Student: A tryptophan, one of several at this site, offers a hydrogen bond to a nanobody's backbone. The target is a CULT domain-containing protein from a Gammaproteobacteria bacterium.

Target sequence: MADVLDKTTRETLDPKLKDLIEPSDRPRKGYLYCATCEHVIGHVADRIEVMGAHEHAMTNPYGVTHRFACYAEAPGVDVHGGPNAADTWFPGFSWRLAYCEGCGRHMGWVFERATDSFCGLIVSQIRTE

Starting nanobody: QVQLQESGGGLVQAGGSLRLSCAASGITFSGNSIAWYRQTPGKQRERIAIILSSGKIHYVDSVKGRFTISRDDAKNTMYLQMNSLIPEDTAVYYCNLLKEEGLDEREFWGRGTQVTVSS

This is the structural model for those sequences.
Amino acid sequence: MADVLDKTTRETLDPKLKDLIEPSDRPRKGYLYCATCEHVIGHVADRIEVMGAHEHAMTNPYGVTHRFACYAEAPGVDVHGGPNAADTWFPGFSWRLAYCEGCGRHMGWVFERATDSFCGLIVSQIRTE
Amino acid sequence: QVQLQESGGGLVQAGGSLRLSCAASGITFSGNSIAWYRQTPGKQRERIAIILSSGKIHYVDSVKGRFTISRDDAKNTMYLQMNSLIPEDTAVYYCNLLKEEGLDEREFWGRGTQVTVSS
């Protein structure tokens, strides 16, 4: 689910898309920014619960624990690799690393399965207003 | 045990060409992001060319049109063809592999090979 253009005109565009393509208003409430380069990553309106929580702290096979928040989509990230099911934290979901489109910093993951997908954004890599 | 080994560096006159190679053991280039970096004394290491795990290729502006990154998966080897060399290309060149594993990034580096371009 990466469709950020469910509204087709500038006057009816999703507020987070409008701010991405037309930065007209100074107070931009609810947007998520890359903590490194300030690229717009997503919006709090897309925050969701997965497995009963918005935020998770999960430990990978190398002993690194990531704290991340779940979103239905994150238009400001990009993925480079194919889906990988190994070591997944969410049974039934494959993962891809997600990177900031502005600077390439690792921002989290896209988790996907046949029926749906979501994004996990590392909380220390994002900044809110 | 993962090792990346660069070769093909050396002294070359301005306007000349070099082809760098990086052979990998203990890990494959196929399916991973692979890159060339360079570093001059006193400066931070700069990524100059990358093949992303998707297959997309990017170059920094200073080498576009002159350098070509490629790989030969059968030989597990990455290359950097460097044409129209200028003295500003003088640097240590490093092979880099980024593997997406364990829900994280893992980087592997070669030891570097010196390229010196004389005017």
């Amino acid at each position: 689910m990466a469709d950020v253009l469910d509204k087709t005109t500038r006057e009816t565009l999703d507020p987070k898309l409008k701010d991405l393509i037309e930065p007209s208003d100074r107070p931009r409430k609810g947007y998520l920014y890359c903590a490194t380069c300030e690229h717009v990553i997503g919006h709090v309106a897309d925050r969701i619960e997965v497995m009963g929580a918005h935020e998770h702290a999960m430990t990978n096979p190398y002993g690194v624990t990531h704290r991340f928040a779940c979103y239905a989509e994150a238009p400001g990230v990009d993925v480079h690799g194919g889906p990988n099911a190994a070591d997944t934290w969410f049974p039934g979901f494959s993962w891809r690393l997600a990177y900031c489109e502005g600077c390439g910093r690792h921002m989290g993951w896209v988790f996907e399965r046949a029926t749906d997908s979501f994004c996990g954004l590392i909380v220390s890599q994002i900044r809110t207003e | 045990q993962v090792q990346l080994q660069e070769s093909g560096g050396g002294l070359v006159q301005a306007g000349g060409s070099l082809r760098l190679s990086c052979a990998a053991s203990g890990i494959t280039f196929s399916g991973n992001s692979i890159a060339w970096y360079r570093q001059t004394p006193g400066k931070q290491r700069e990524r100059i060319a990358i093949i992303l795990s998707s297959g997309k290729i990017h170059y920094v502006d200073s080498v576009k049109g002159r350098f070509t990154i490629s790989r030969d998966d059968a030989k597990n080897t990455m290359y950097l063809q460097m044409n129209s060399l200028i003295p500003e290309d003088t640097a240590v060149y490093y092979c880099n592999l980024l593997k997406e594993e364990g829900l994280d990034e893992r980087e592997f580096w070669g030891r570097g090979t010196q390229v010196t371009v004389s005017s």

With each chain numbered sequentially, rather than by an antibody scheme, how do they meet?

Tutor: That tryptophan is the target's Trp109, and its partner is Leu103 in the binder's CDR3 loop. This loop supplies most of the interface, while CDR2 lies against the target's His80. Every structure and outcome here is computed, with nothing measured in a lab.

Student: Can you help me understand how G102Y affects recognition of the target?

Tutor: Predicted recognition suffers, so the starting design stays. The binder's Gly102, in CDR3, only grazes the target. Tyrosine rests against the target's Pro61 and Tyr62, but neighbouring binder Leu103 loses contact with target Phe111, suggesting that the ring disturbs the loop's fit.

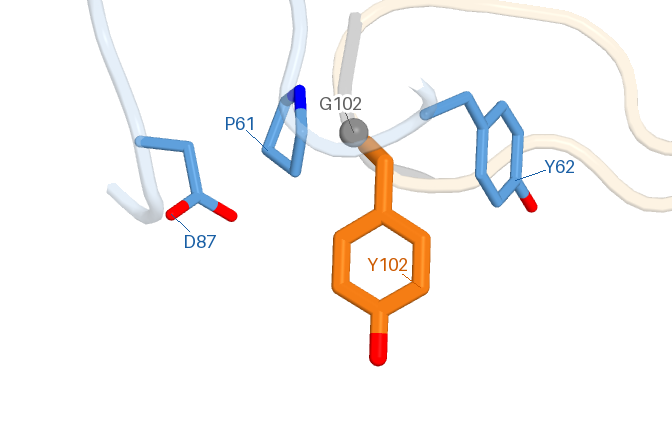
G102Y near target Pro61, Tyr62 and Asp87, with the old side chain gray, the new one orange and target residues blue. In every panel, a dashed line is a polar contact in that particular model; the description keeps to bonds found in a majority of the models.

Student: Claim: D104W binds better than the best design so far. Agree or disagree?

Tutor: Disagree; it is predicted to bind far worse. The binder's Asp104, in CDR3, hydrogen-bonds to the target's Asn60 and His66. With tryptophan, no reliable arrangement of the complex emerges, so I can only infer that a bulky ring suits this polar spot poorly.

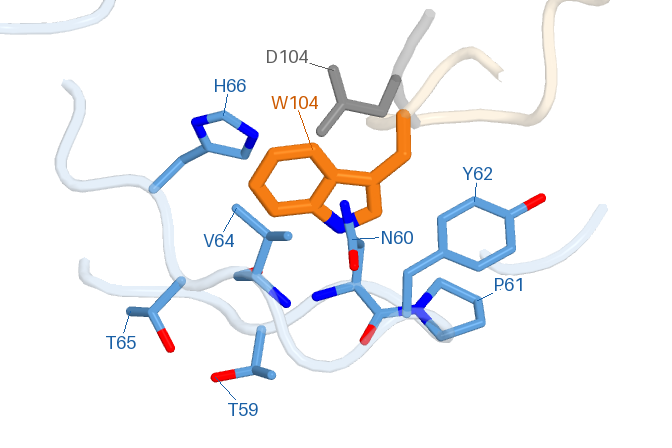
D104W laid onto the earlier design's pose, near target Asn60, Tyr62, Val64 and His66.

Student: If the best design so far acquires S54A, which way would binding move?

Tutor: Probably nowhere; the prediction stays about level, and serine is kept. The binder's Ser54, in CDR2, sits against target His80, and their backbones share a hydrogen bond. Alanine hardly reaches His80, so that contact seems to contribute little.

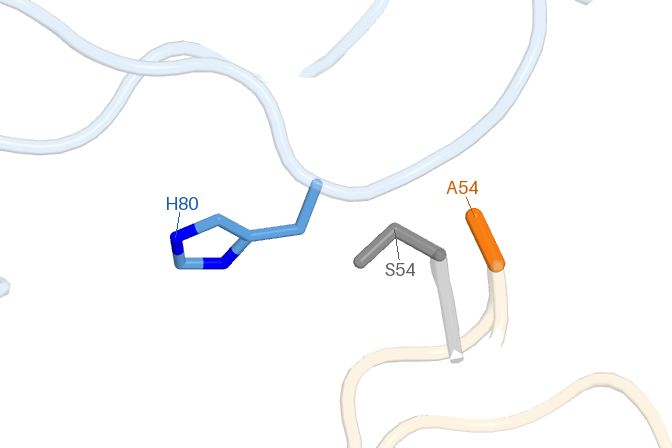
S54A beside target His80.

Student: Would H58F be expected to raise or lower binding?

Tutor: Raise it, by prediction, making this the best design so far. The binder's His58, in CDR2, has no stable target contact, whereas phenylalanine lies along the target's loop of Glu101, Gly102, Cys103 and Gly104. Glycines leave the backbone accessible, which plausibly suits a flat, nonpolar ring. The binder's framework Arg47 also comes near the similarly charged target Arg105.

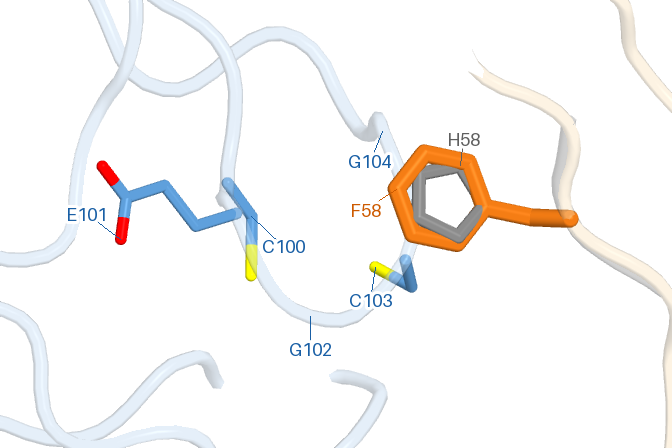
H58F beside target Cys100 through Gly104, with the old binder laid onto the new pose.

Student: With Phe58 in place, what does L103N do to recognition?

Tutor: Modelled recognition suffers badly. The binder's Leu103 nestles among the target's Asp87, Trp89, Trp95 and Phe111. Asparagine keeps the backbone bond to target Trp109 and adds one to Asp87's backbone, but loses Phe111, while binder Glu100 loses its bond to target Tyr99. Burying a polar amide among aromatic rings probably costs more than the new bond repays.

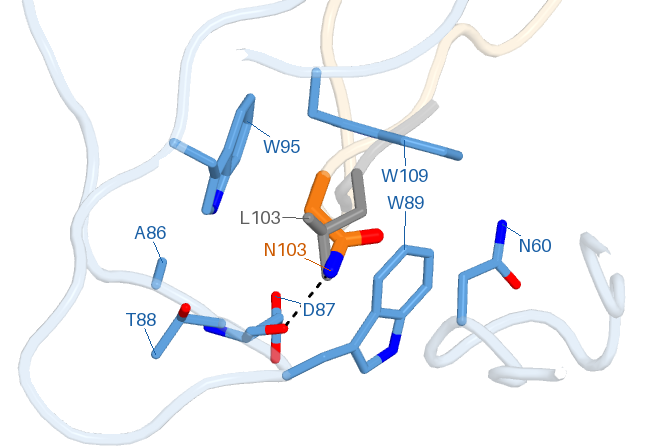
L103N among target Asp87, Trp89, Trp95 and Trp109.

Student: Suppose I claim D104L improves on the best design so far. Do you agree?

Tutor: No; computed binding is far worse. Leucine touches the target's Asn60, Tyr62 and Val64, but cannot make aspartate's hydrogen bonds to Asn60 and His66. Since leucine is much nearer aspartate's size than tryptophan is, polar pairing appears to matter here beyond bulk.

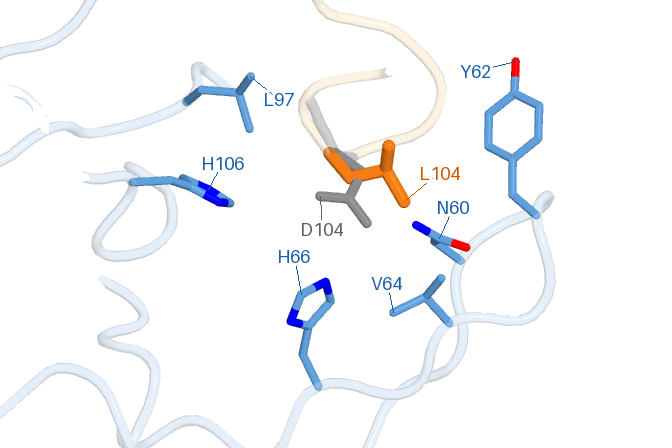
D104L near target Asn60, Tyr62, Val64 and His66.

Student: Imagine the binder acquires G102A. Where does binding go?

Tutor: Upward, the prediction says, and this swap joins H58F in the best design so far. Where glycine makes only glancing contact, alanine settles against the target's Pro61 and Tyr62, and its backbone hydrogen-bonds to target Asn60. A methyl group may fill a small gap while making the loop less flexible.

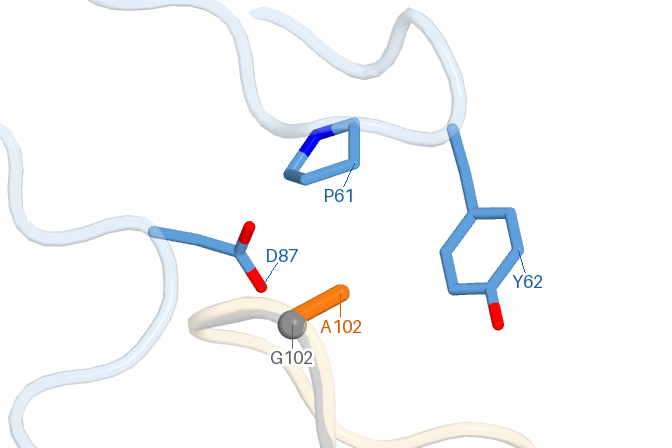
G102A near target Pro61, Tyr62 and Asp87.

Student: Relative to that design, should A102F raise or lower binding?

Tutor: It is expected to lower it sharply. Like alanine, phenylalanine meets the target's Pro61 and Tyr62 and keeps the backbone bond to Asn60. The contacts don't explain the drop, though limited room is one possibility.

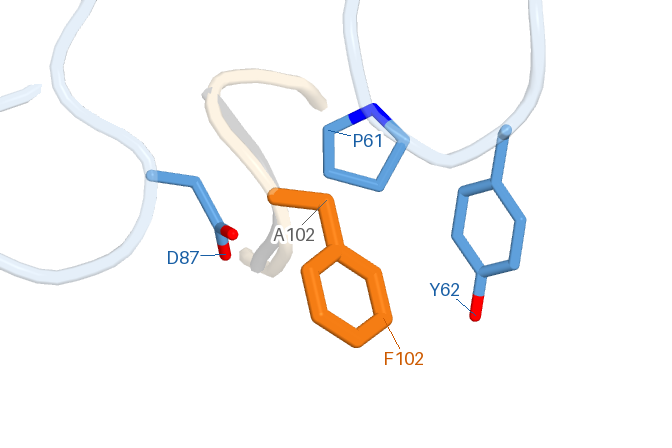
A102F near target Pro61, Tyr62 and Asp87.

Student: I wonder how L52I affects recognition.

Tutor: Predicted recognition falls steeply. In the best design so far, Leu52 of CDR2 leans on the target's Gly104, while isoleucine merely brushes that residue and target His80. Isoleucine branches closer to the backbone, so shape may matter even between equally sized, greasy side chains.

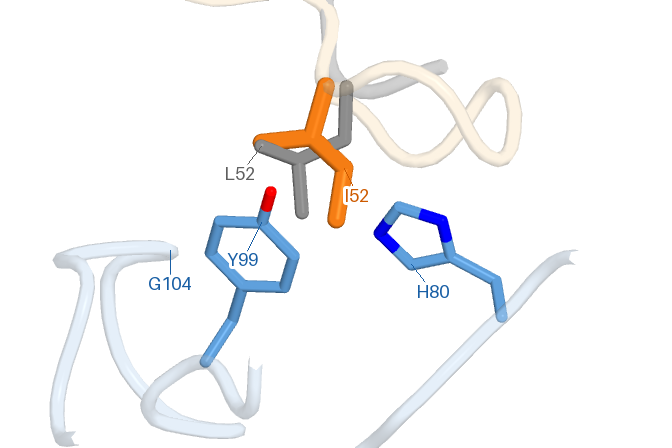
L52I near target His80, Tyr99 and Gly104.

Student: Claim: L52V makes a better binder. Agree or disagree?

Tutor: Disagree; it is modelled to bind worse, so leucine stays. Valine contacts the target's His80 in place of Gly104. It shares isoleucine's early branching, which fits a preference for leucine's shape, although the contacts don't settle why its penalty is milder.

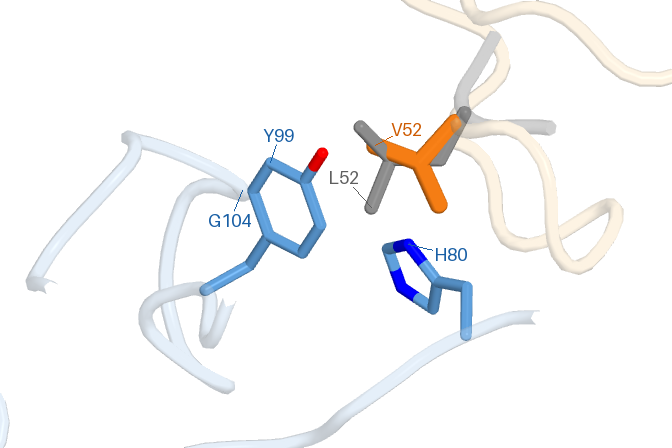
L52V near target His80, Tyr99 and Gly104.

Student: If the best design so far takes on F58W, which direction would binding move?

Tutor: Far downward, in the prediction. The binder's Phe58 covers the target loop from Glu101 to Gly104, but tryptophan finds no lasting target contact. Binder Arg47 also parts from target Arg105. The larger double ring probably cannot settle where phenylalanine does.

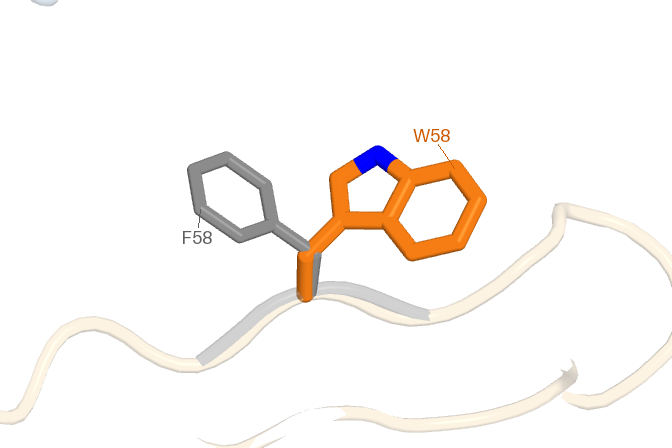
F58W with the old binder laid onto the new pose, and no target residue close enough to draw.

Student: Would you expect E100Y to raise or lower binding?

Tutor: I expect it to lower it, so glutamate stays. The binder's Glu100, in CDR3, lies against the target's Leu97 and Tyr99 and hydrogen-bonds to the latter. Tyrosine keeps Leu97 but bonds to target His80 instead, and CDR2's contacts rearrange. The new partner apparently does not make up for those changes.

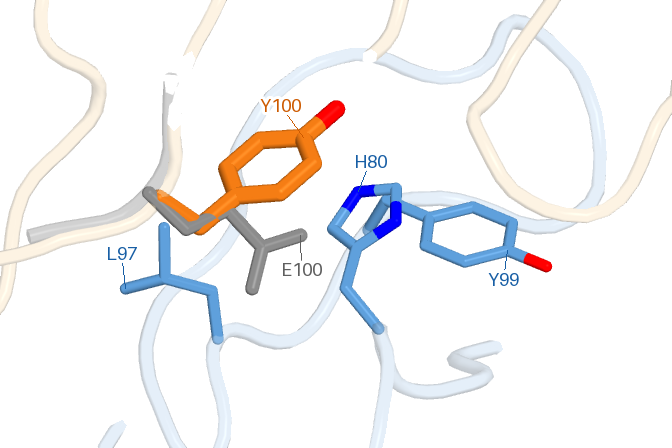
E100Y near target His80, Leu97 and Tyr99.

Student: How does A102S change the way the binder recognises the target?

Tutor: Computed recognition suffers. Serine still touches the target's Pro61 and Tyr62, but alanine's backbone bond to target Asn60 is gone. Being small seems insufficient, perhaps because a hydroxyl suits those rings less well than a plain methyl does.

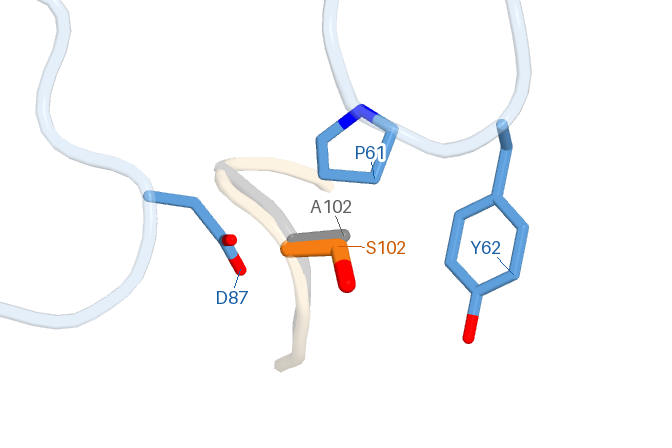
A102S near target Pro61, Tyr62 and Asp87.

Student: Say I claim A102Y beats the best design so far. Would you agree?

Tutor: I wouldn't; it is predicted to bind worse, and alanine stays. Tyrosine preserves the contacts with the target's Asn60, Pro61 and Tyr62, and binder Arg106 even gains a hydrogen bond to Tyr62. These contacts explain neither the loss nor why it is smaller than with phenylalanine.

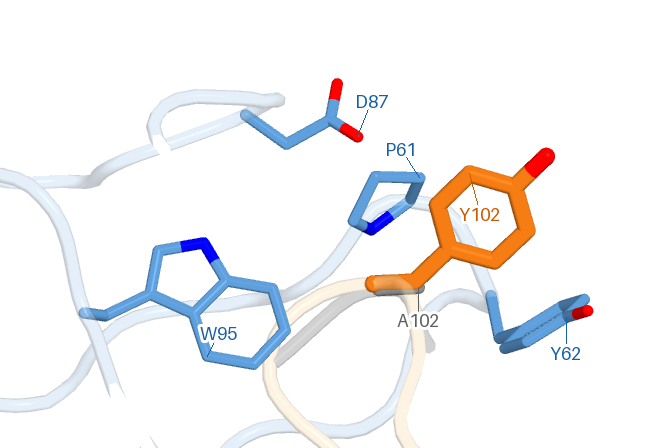
A102Y near target Pro61, Tyr62, Asp87 and Trp95.

Student: Hypothetically, which way would binding move with E105L?

Tutor: Upward, as modelled, so the swap is kept. The binder's Glu105, in CDR3, rests on target His106. Leucine holds that contact and also reaches target Leu97, while binder Leu52 gains contact with target Tyr99. A nonpolar side chain plausibly suits this patch because it avoids partly burying a charge.

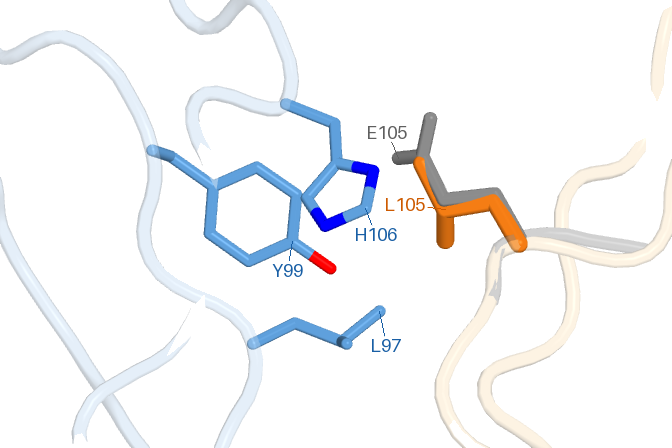
E105L near target Leu97, Tyr99 and His106.

Student: Which design comes out best overall?

Tutor: The one combining H58F, G102A and E105L. It is predicted to bind far better than the starting nanobody, and its interface is modelled with confidence.

Final sequence: QVQLQESGGGLVQAGGSLRLSCAASGITFSGNSIAWYRQTPGKQRERIAIILSSGKIFYVDSVKGRFTISRDDAKNTMYLQMNSLIPEDTAVYYCNLLKEEALDLREFWGRGTQVTVSS

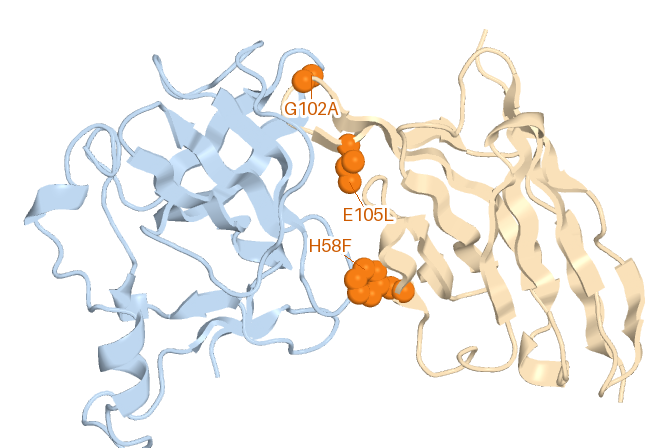
The whole final complex, with the target pale blue, the binder pale orange and the side chains changed by H58F, G102A and E105L as orange spheres.

Student: So what does this target want from a binder?

Tutor: The predictions favor a CDR3 that combines nonpolar fit with specific hydrogen bonds. They favor leucine at binder position 103 among the target's tryptophans and Phe111, and aspartate at 104 for target Asn60 and His66. Around that core, they prefer a small, nonpolar alanine at 102 against target Pro61 and Tyr62, glutamate at 100 for target Tyr99, and leucine at 105 for target Leu97 and His106.

In CDR2, they favor phenylalanine at 58 along the target's glycine-rich loop and leucine at 52, while 54 accepts either serine or alanine. The final design also shows a salt bridge from binder Lys56 to target Asp78, and hydrogen bonds from binder Arg47 to the backbone of target Cys103 and from binder Glu101 to target Tyr62, though no swap tests their worth.

The predictions argue against aromatic rings or serine at binder position 102, a polar amide at 103, hydrophobic replacements at 104, tyrosine at 100, tryptophan at 58, and side chains that branch next to the backbone at 52.